A binder for this site on DDB_G0275933, an uncharacterized protein from Dictyostelium discoideum, had to cover exposed hydrophobic side chains while accommodating the lysines, arginine and glutamines among them. Burying nonpolar surface is generally favorable, but polar groups that lose their water need new partners.

Target sequence: MSKPRQSTLDPEDKKYLEIPDSEVVLPAAVDSYLRQKLKDQSLKECSSHVAAFADCSKDKYISVVWECRELQQLMKNCLVEYTTSERLIGMKREWVDASKKRIYEKRLQKELESKEPTPKK

Starting design, a helical minibinder of 88 residues: SLQEVMEFALELIRLAKFFVDVDGNDPEIAELKRIIYRNLDGMKGLLRMAGEEGREMYEIVERAEKAKSFDDFEEIYQEALRVVRESQ

Predicted starting complex, target first:
């Protein structure tokens, strides 16, 4: 009834984590992307505060200073308190670990293709 | 009061700094940026009305309106923060 399996690998294979951080380069472009992504996340987390300030301020010019001051502060505090260096460090950690997983998977694929792979165009 | 105008301008500069490197293709982000800069321009009017006492912050807001990078805004923000602290 059972047929041979191609693999009996445990889906919790975490050997990719043994790849040292030094083998993963975090490019400046990725750092910029992660910073922008964090700010995008803060906008979603703080969306009610952003909408409240925008709504308060859209028809005001001079009076915005006293009529929308509290709403400006609530929006600013929410955005700034969300975009911490700790969150950015965590996002970088996740990116590094995902990169290790991709490297590990490529190494496994290369082992399957060892010995003169067929040339392709 | 002048202090309230300067504090409001300071926080607008902080928000402009926050969004300078965020992609403006998102309509919500573009609209918020427009509101921030419109409010900065309004602060210039109020600061001009304050005469000499508003002059330094007025010039800082003008620099903020022309800034194009996070590093520029960081310098501008620190100068604005200093002015607000010295006026307290």
């Amino acid at each position: 009834m059972s047929k041979p399996r191609q693999s009996t690998l445990d889906p919790e294979d975490k050997k990719y984590l043994e790849i040292p951080d030094s083998e993963v380069v975090l490019p400046a472009a990725v750092d910029s992307y992660l910073r922008q992504k964090l700010k995008d996340q803060s906008l979603k987390e703080c969306s009610s505060h952003v909408a409240a300030f925008a709504d308060c301020s859209k028809d005001k010019y001079i009076s915005v200073v006293w009529e929308c001051r509290e709403l400006q502060q609530l929006m600013k505090n929410c955005l700034v308190e969300y975009t911490t260096s700790e969150r950015l460090i965590g996002m970088k950690r996740e990116w590094v670990d995902a990169s290790k997983k991709r490297i590990y998977e490529k190494r496994l694929q290369k082992e399957l293709e060892s010995k003169e792979p067929t040339p392709k165009k | 009061s002048l202090q309230e105008v300067m504090e409001f301008a300071l926080e607008l500069i902080r928000l402009a700094k926050f969004f300078v490197d965020v992609d403006g293709n998102d309509p919500e982000i573009a609209e918020l940026k427009r509101i921030i800069y419109r409010n900065l321009d309004g602060m210039k009017g109020l600061l001009r009305m304050a005469g000499e006492e508003g002059r330094e912050m007025y010039e800082i807001v003008e620099r903020a309106e022309k800034a194009k990078s996070f590093d520029d805004f960081e310098e501008i923000y620190q100068e604005a923060l200093r002015v607000v602290r010295e006026s307290q």

All structures here were modeled, so every effect on binding is a prediction rather than a measurement. Each design was made by mutating the reference, the best binder up to that point, and was compared with it.

## Design 1: L15H

In the starting binder, L15 on helix 1 lay against target M75 and K76. With histidine there, predicted binding was stronger, and this design became the reference. H15 kept both contacts and added a hydrogen bond to target Q72, as did binder E11, while binder F8 lost its backbone hydrogen bond to that glutamine. The rearranged polar contacts may have helped, at least in this sequence background.

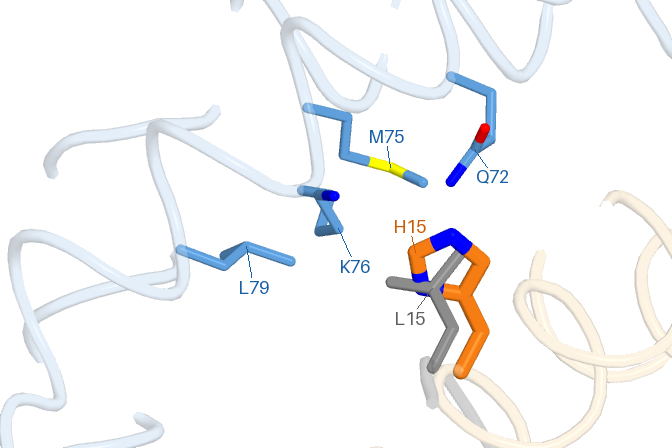
L15H near target Q72, M75, K76 and L79, with the old side chain in gray, the new one in orange and target residues in blue. These views use one predicted model apiece and draw its polar contacts as dashes; the text follows the consensus of the predictions, so the two can differ.

## Design 2: E11D

Binder E11, on helix 1, formed a hydrogen bond with target Q72 and a salt bridge with target K76. Shortening it to aspartate left predicted binding about the same, and the reference stood. D11 lost the hydrogen bond but still touched Q72 and paired with K76, suggesting that either acid could reach the lysine.

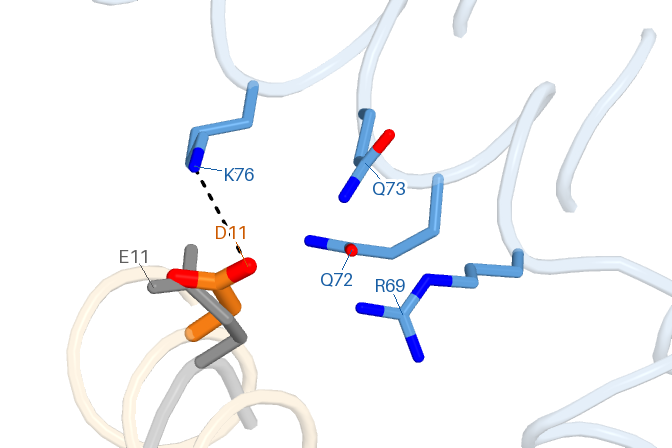
E11D beside target R69, Q72, Q73 and K76.

## Design 3: E11D, R38K and G45V

E11D, at the position facing target Q72 and K76, was combined with two mutations on helix 2. There, binder R38 hydrogen-bonded to the backbone of target S57, K58 and K60 and leaned on Y61, while binder G45 had no steady contact.

The result was expected to be a slightly stronger binder, and all three mutations were carried forward. D11 formed salt bridges with target R69 and K76 and a hydrogen bond with Q72. K38 kept the backbone bonds, and V45 settled against target Y61 and I62. The added nonpolar contact was a plausible source of the gain, but G45V was never tested alone.

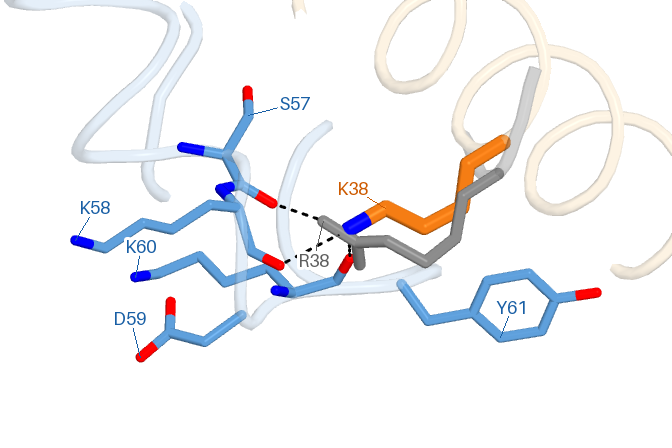
R38K with target S57, K58, D59, K60 and Y61.

## Design 4: N39F

Binder N39, on helix 2, rested against target V64. Phenylalanine made little difference to predicted binding and was not kept. Its ring reached target F53, S57 and Y61 as well as V64, but binder L32 and I35 lost contacts nearby. The larger side chain may simply have traded one patch of packing for another.

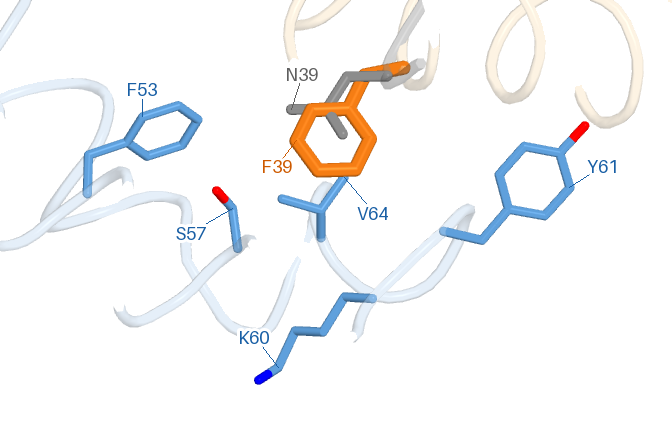
N39F among target F53, S57, K60, Y61 and V64.

## Design 5: D11E

This mutation restored glutamate where binder D11 engaged target R69, Q72 and K76. Predicted binding was essentially unchanged, so the reference retained aspartate. E11 gave up the R69 salt bridge and the Q72 hydrogen bond but still paired with K76. As in design 2, the length of the acid appeared to matter little.

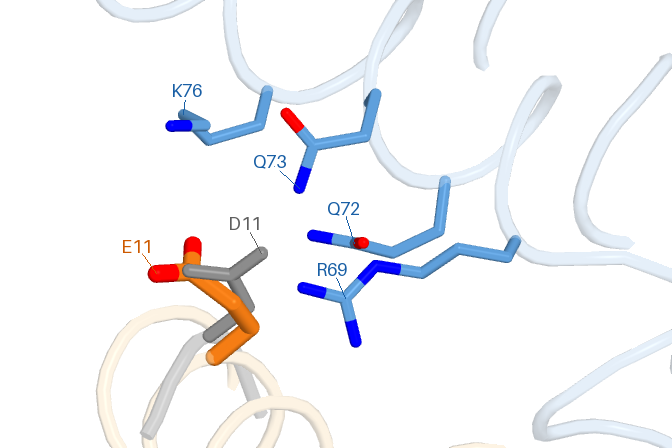
D11E facing target R69, Q72, Q73 and K76.

## Design 6: G42F

On helix 2, binder G42 only grazed target Y61 and I62. The phenylalanine variant was expected to bind about as well as the reference and was set aside. F42 packed against Y61, but hydrogen bonds from binder D41 to that tyrosine and from binder K38 to the target K60 backbone disappeared. These losses possibly offset the new packing.

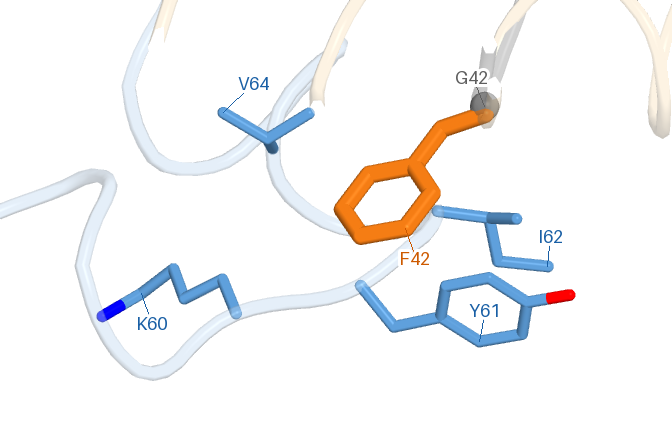
G42F next to target K60, Y61, I62 and V64.

## Design 7: V22T

V22, in the loop after the binder's first helix, contacted target K39 and L43. Swapping it for threonine, similar in shape but polar, had no clear effect on predicted binding, and valine stayed. T22 touched only K39, and binder D21 lost its salt bridge to that lysine. Neither lost contact seemed essential.

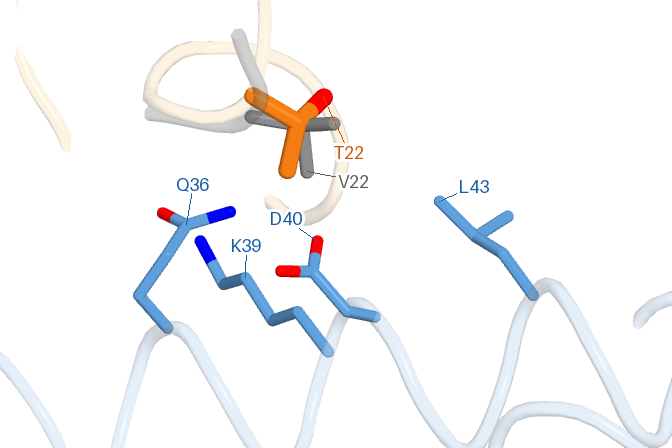
V22T with target Q36, K39, D40 and L43.

## Design 8: H15L

Binder H15, which hydrogen-bonded to target Q72 and lay against M75 and K76, was returned to leucine. Predicted binding remained about level, and the reference kept histidine.

L15 preserved the packing. Binder positions 11 and 15 both lost their hydrogen bonds to Q72, while binder F8 regained its backbone bond there. The advantage of histidine in design 1 apparently depended on the surrounding sequence, though the contacts did not clearly show why.

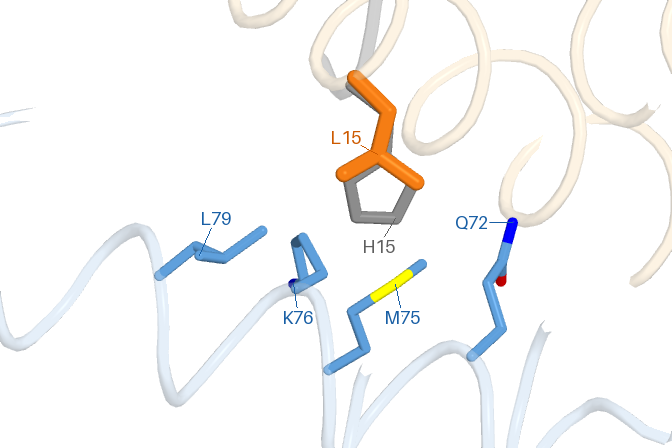
H15L alongside target Q72, M75, K76 and L79.

## Design 9: D21S, N39M and M43L

In the reference, loop residue D21 formed a salt bridge with target K39, while N39 and M43 on helix 2 touched target V64 and V65, respectively. The triple mutant was expected to be a weaker binder and was dropped.

S21 replaced the salt bridge with a hydrogen bond, M39 added contact with target F53, and L43 still met V65. Elsewhere, binder F18 lost target L79 and binder I35 lost target K58. Poorer packing and the missing charge may both have contributed, but no single mutation could be blamed.

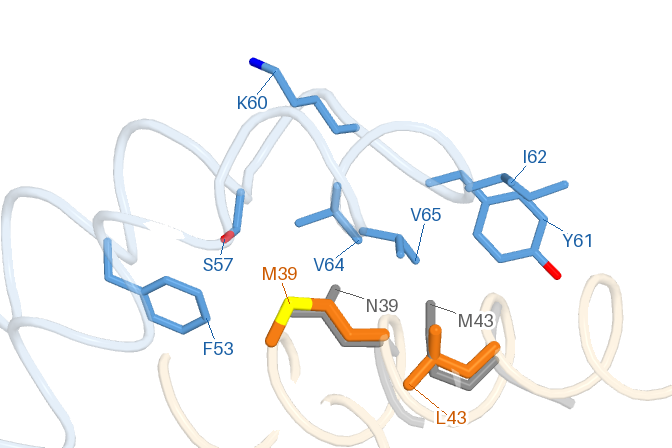
N39M and M43L with target F53, S57, K60, Y61, I62, V64 and V65.

## Design 10: F8V, L32W and K38A

Binder F8, on helix 1, nestled among target V64, V65, R69 and Q72. On helix 2, L32 touched target F53, and K38 bonded to the backbone of target S57, K58 and K60. Predicted binding was far weaker with the three mutations, and none was kept.

The binder could not be placed reliably on the target, so no new contacts could be read. Valine may have left a cavity, or tryptophan may have crowded its neighbors, while alanine removed a hydrogen-bonding side chain. These effects could not be separated.

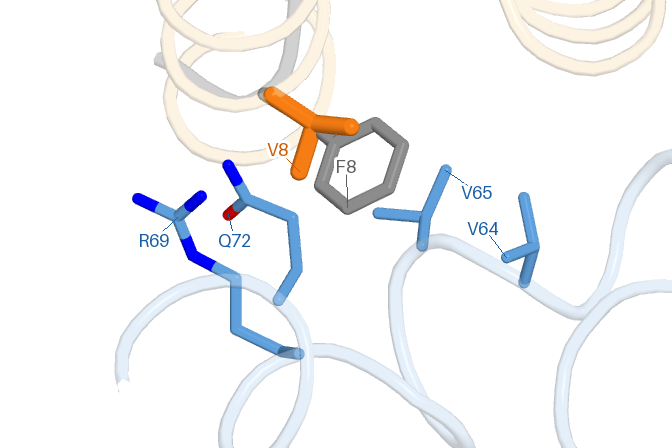
F8V shown with target V64, V65, R69 and Q72.

## Design 11: F70E

F70, on the binder's fourth helix, made only glancing contact with target K39. Glutamate gave slightly stronger predicted binding and entered the reference. E70 formed a salt bridge with K39, with no other contact changes. An acid probably suited this lysine better than an aromatic ring that scarcely reached it.

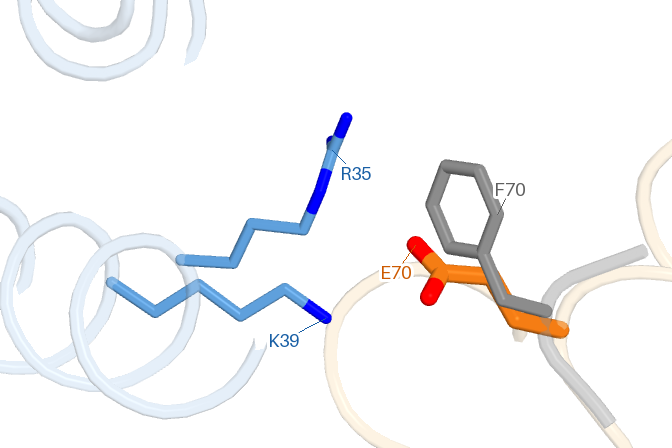
F70E near target R35 and K39.

## Design 12: N39Q

Binder N39, in contact with target V64, was lengthened by one methylene group. Predicted binding hardly moved, and asparagine was retained. Q39 kept that contact and hydrogen-bonded to target S57, but binder L32, K38 and V45 each lost an interaction. As with phenylalanine, a local gain seemed to come at the neighbors' expense.

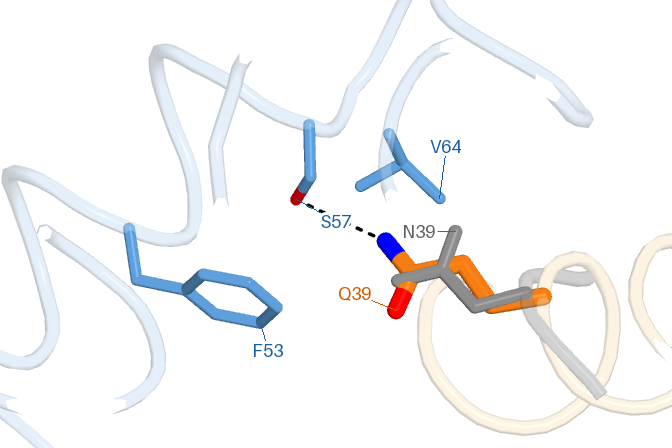
N39Q beside target F53, S57 and V64.

## Design 13: K38D

This mutation reversed the charge of binder K38, which in the current reference touched target Y61 and bonded to the backbone of target K58 and K60. The design was expected to bind about equally well and did not replace the reference. D38 lost those hydrogen bonds and merely brushed Y61. The bonds were probably worth little, perhaps because water could satisfy the same backbone groups.

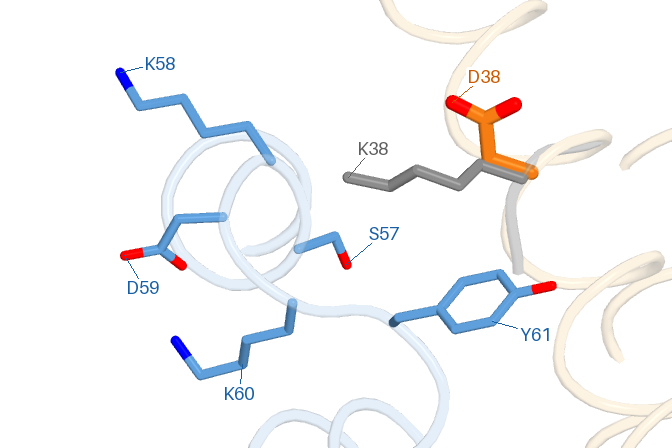
K38D alongside target S57, K58, D59, K60 and Y61.

## Design 14: L46V

Binder L46, on helix 2, sat against target I62. Trimming it to valine produced no appreciable change in predicted binding, and leucine remained. V46 still reached I62, so a smaller aliphatic side chain appeared sufficient.

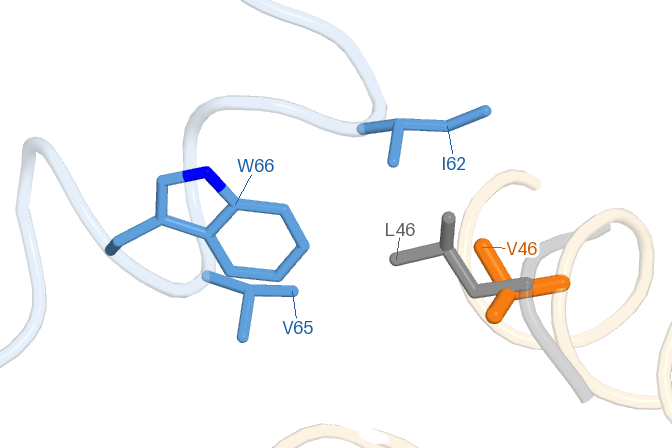
L46V with target I62, V65 and W66.

## Design 15: R14W

R14, on the binder's first helix, lay along target K76, another positively charged residue. With tryptophan in its place, the design was expected to be a slightly stronger binder and became the reference. W14 covered target K76, L79 and V80, and binder I35 gained contact with target F53. The indole likely matched this largely nonpolar patch better, and removing a positive charge beside K76 may also have helped.

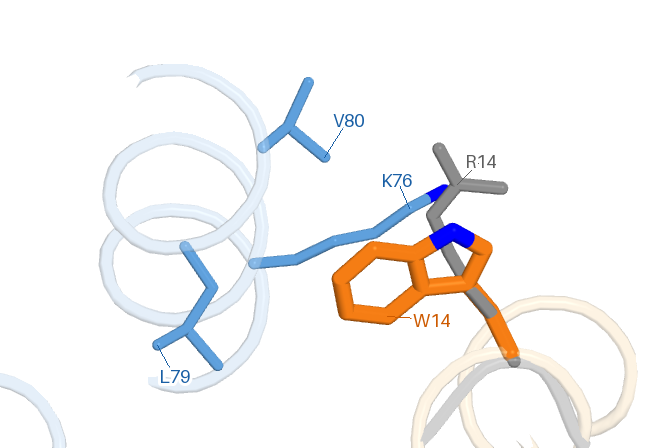
R14W facing target K76, L79 and V80.

## Design 16: F19L

Binder F19, near the end of helix 1, contacted target L43. Predicted binding was slightly stronger with leucine, which was kept. L19 maintained that contact, while in the adjoining loop binder V22 gained packing against target K39 and L43, and binder D21 gained a backbone hydrogen bond with target Q36. The smaller side chain may have let the loop settle closer.

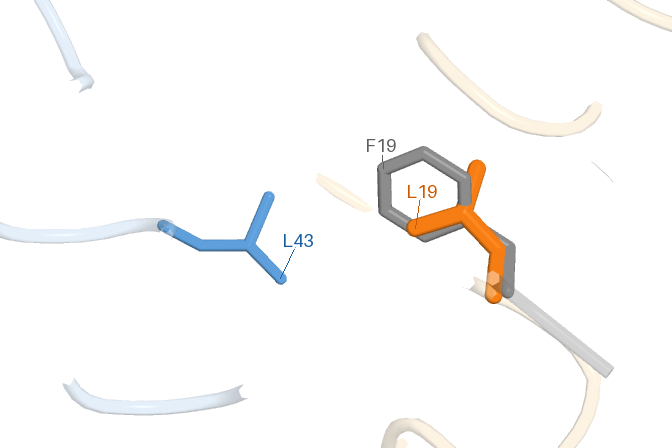
F19L next to target L43.

## What the predictions favored

Design 16 was the best overall and was expected to be a far stronger binder than the start. It carried E11D, R14W, L15H, F19L, R38K, G45V and F70E.

Its sequence: SLQEVMEFALDLIWHAKFLVDVDGNDPEIAELKRIIYKNLDGMKVLLRMAGEEGREMYEIVERAEKAKSEDDFEEIYQEALRVVRESQ

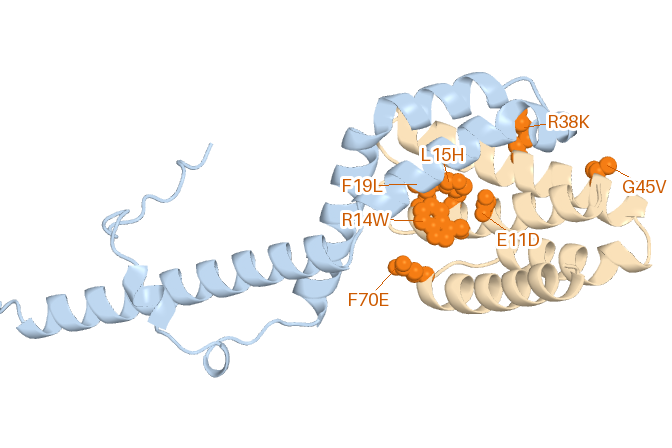
The whole final complex, with the target in pale blue, the binder in pale orange and side chains that differ from the start as orange spheres.

The predictions favored a broad nonpolar face with acids placed opposite the target's basic residues. On binder helix 1, this meant aromatic side chains at 8, 14 and 18, covering the target around V64, V65, L79 and V80, with leucine at 19 against target L43. Helix 2 supplied nonpolar side chains at 29, 32, 35, 43, 45 and 46 for target L43, F53, Y61, I62 and V65. Several of these roles rested on modeled contacts alone.

Among the binder's polar positions, either acid served at 11 opposite target K76, and D21 and E70 both paired with target K39. Histidine at 15 suited target Q72, although leucine matched it in a later background. Extra bulk at binder 39 or 42 brought no predicted benefit, and position 38 tolerated a charge reversal. The changes to avoid were two combinations whose members were not tested singly: D21S with N39M and M43L, and above all F8V with L32W and K38A.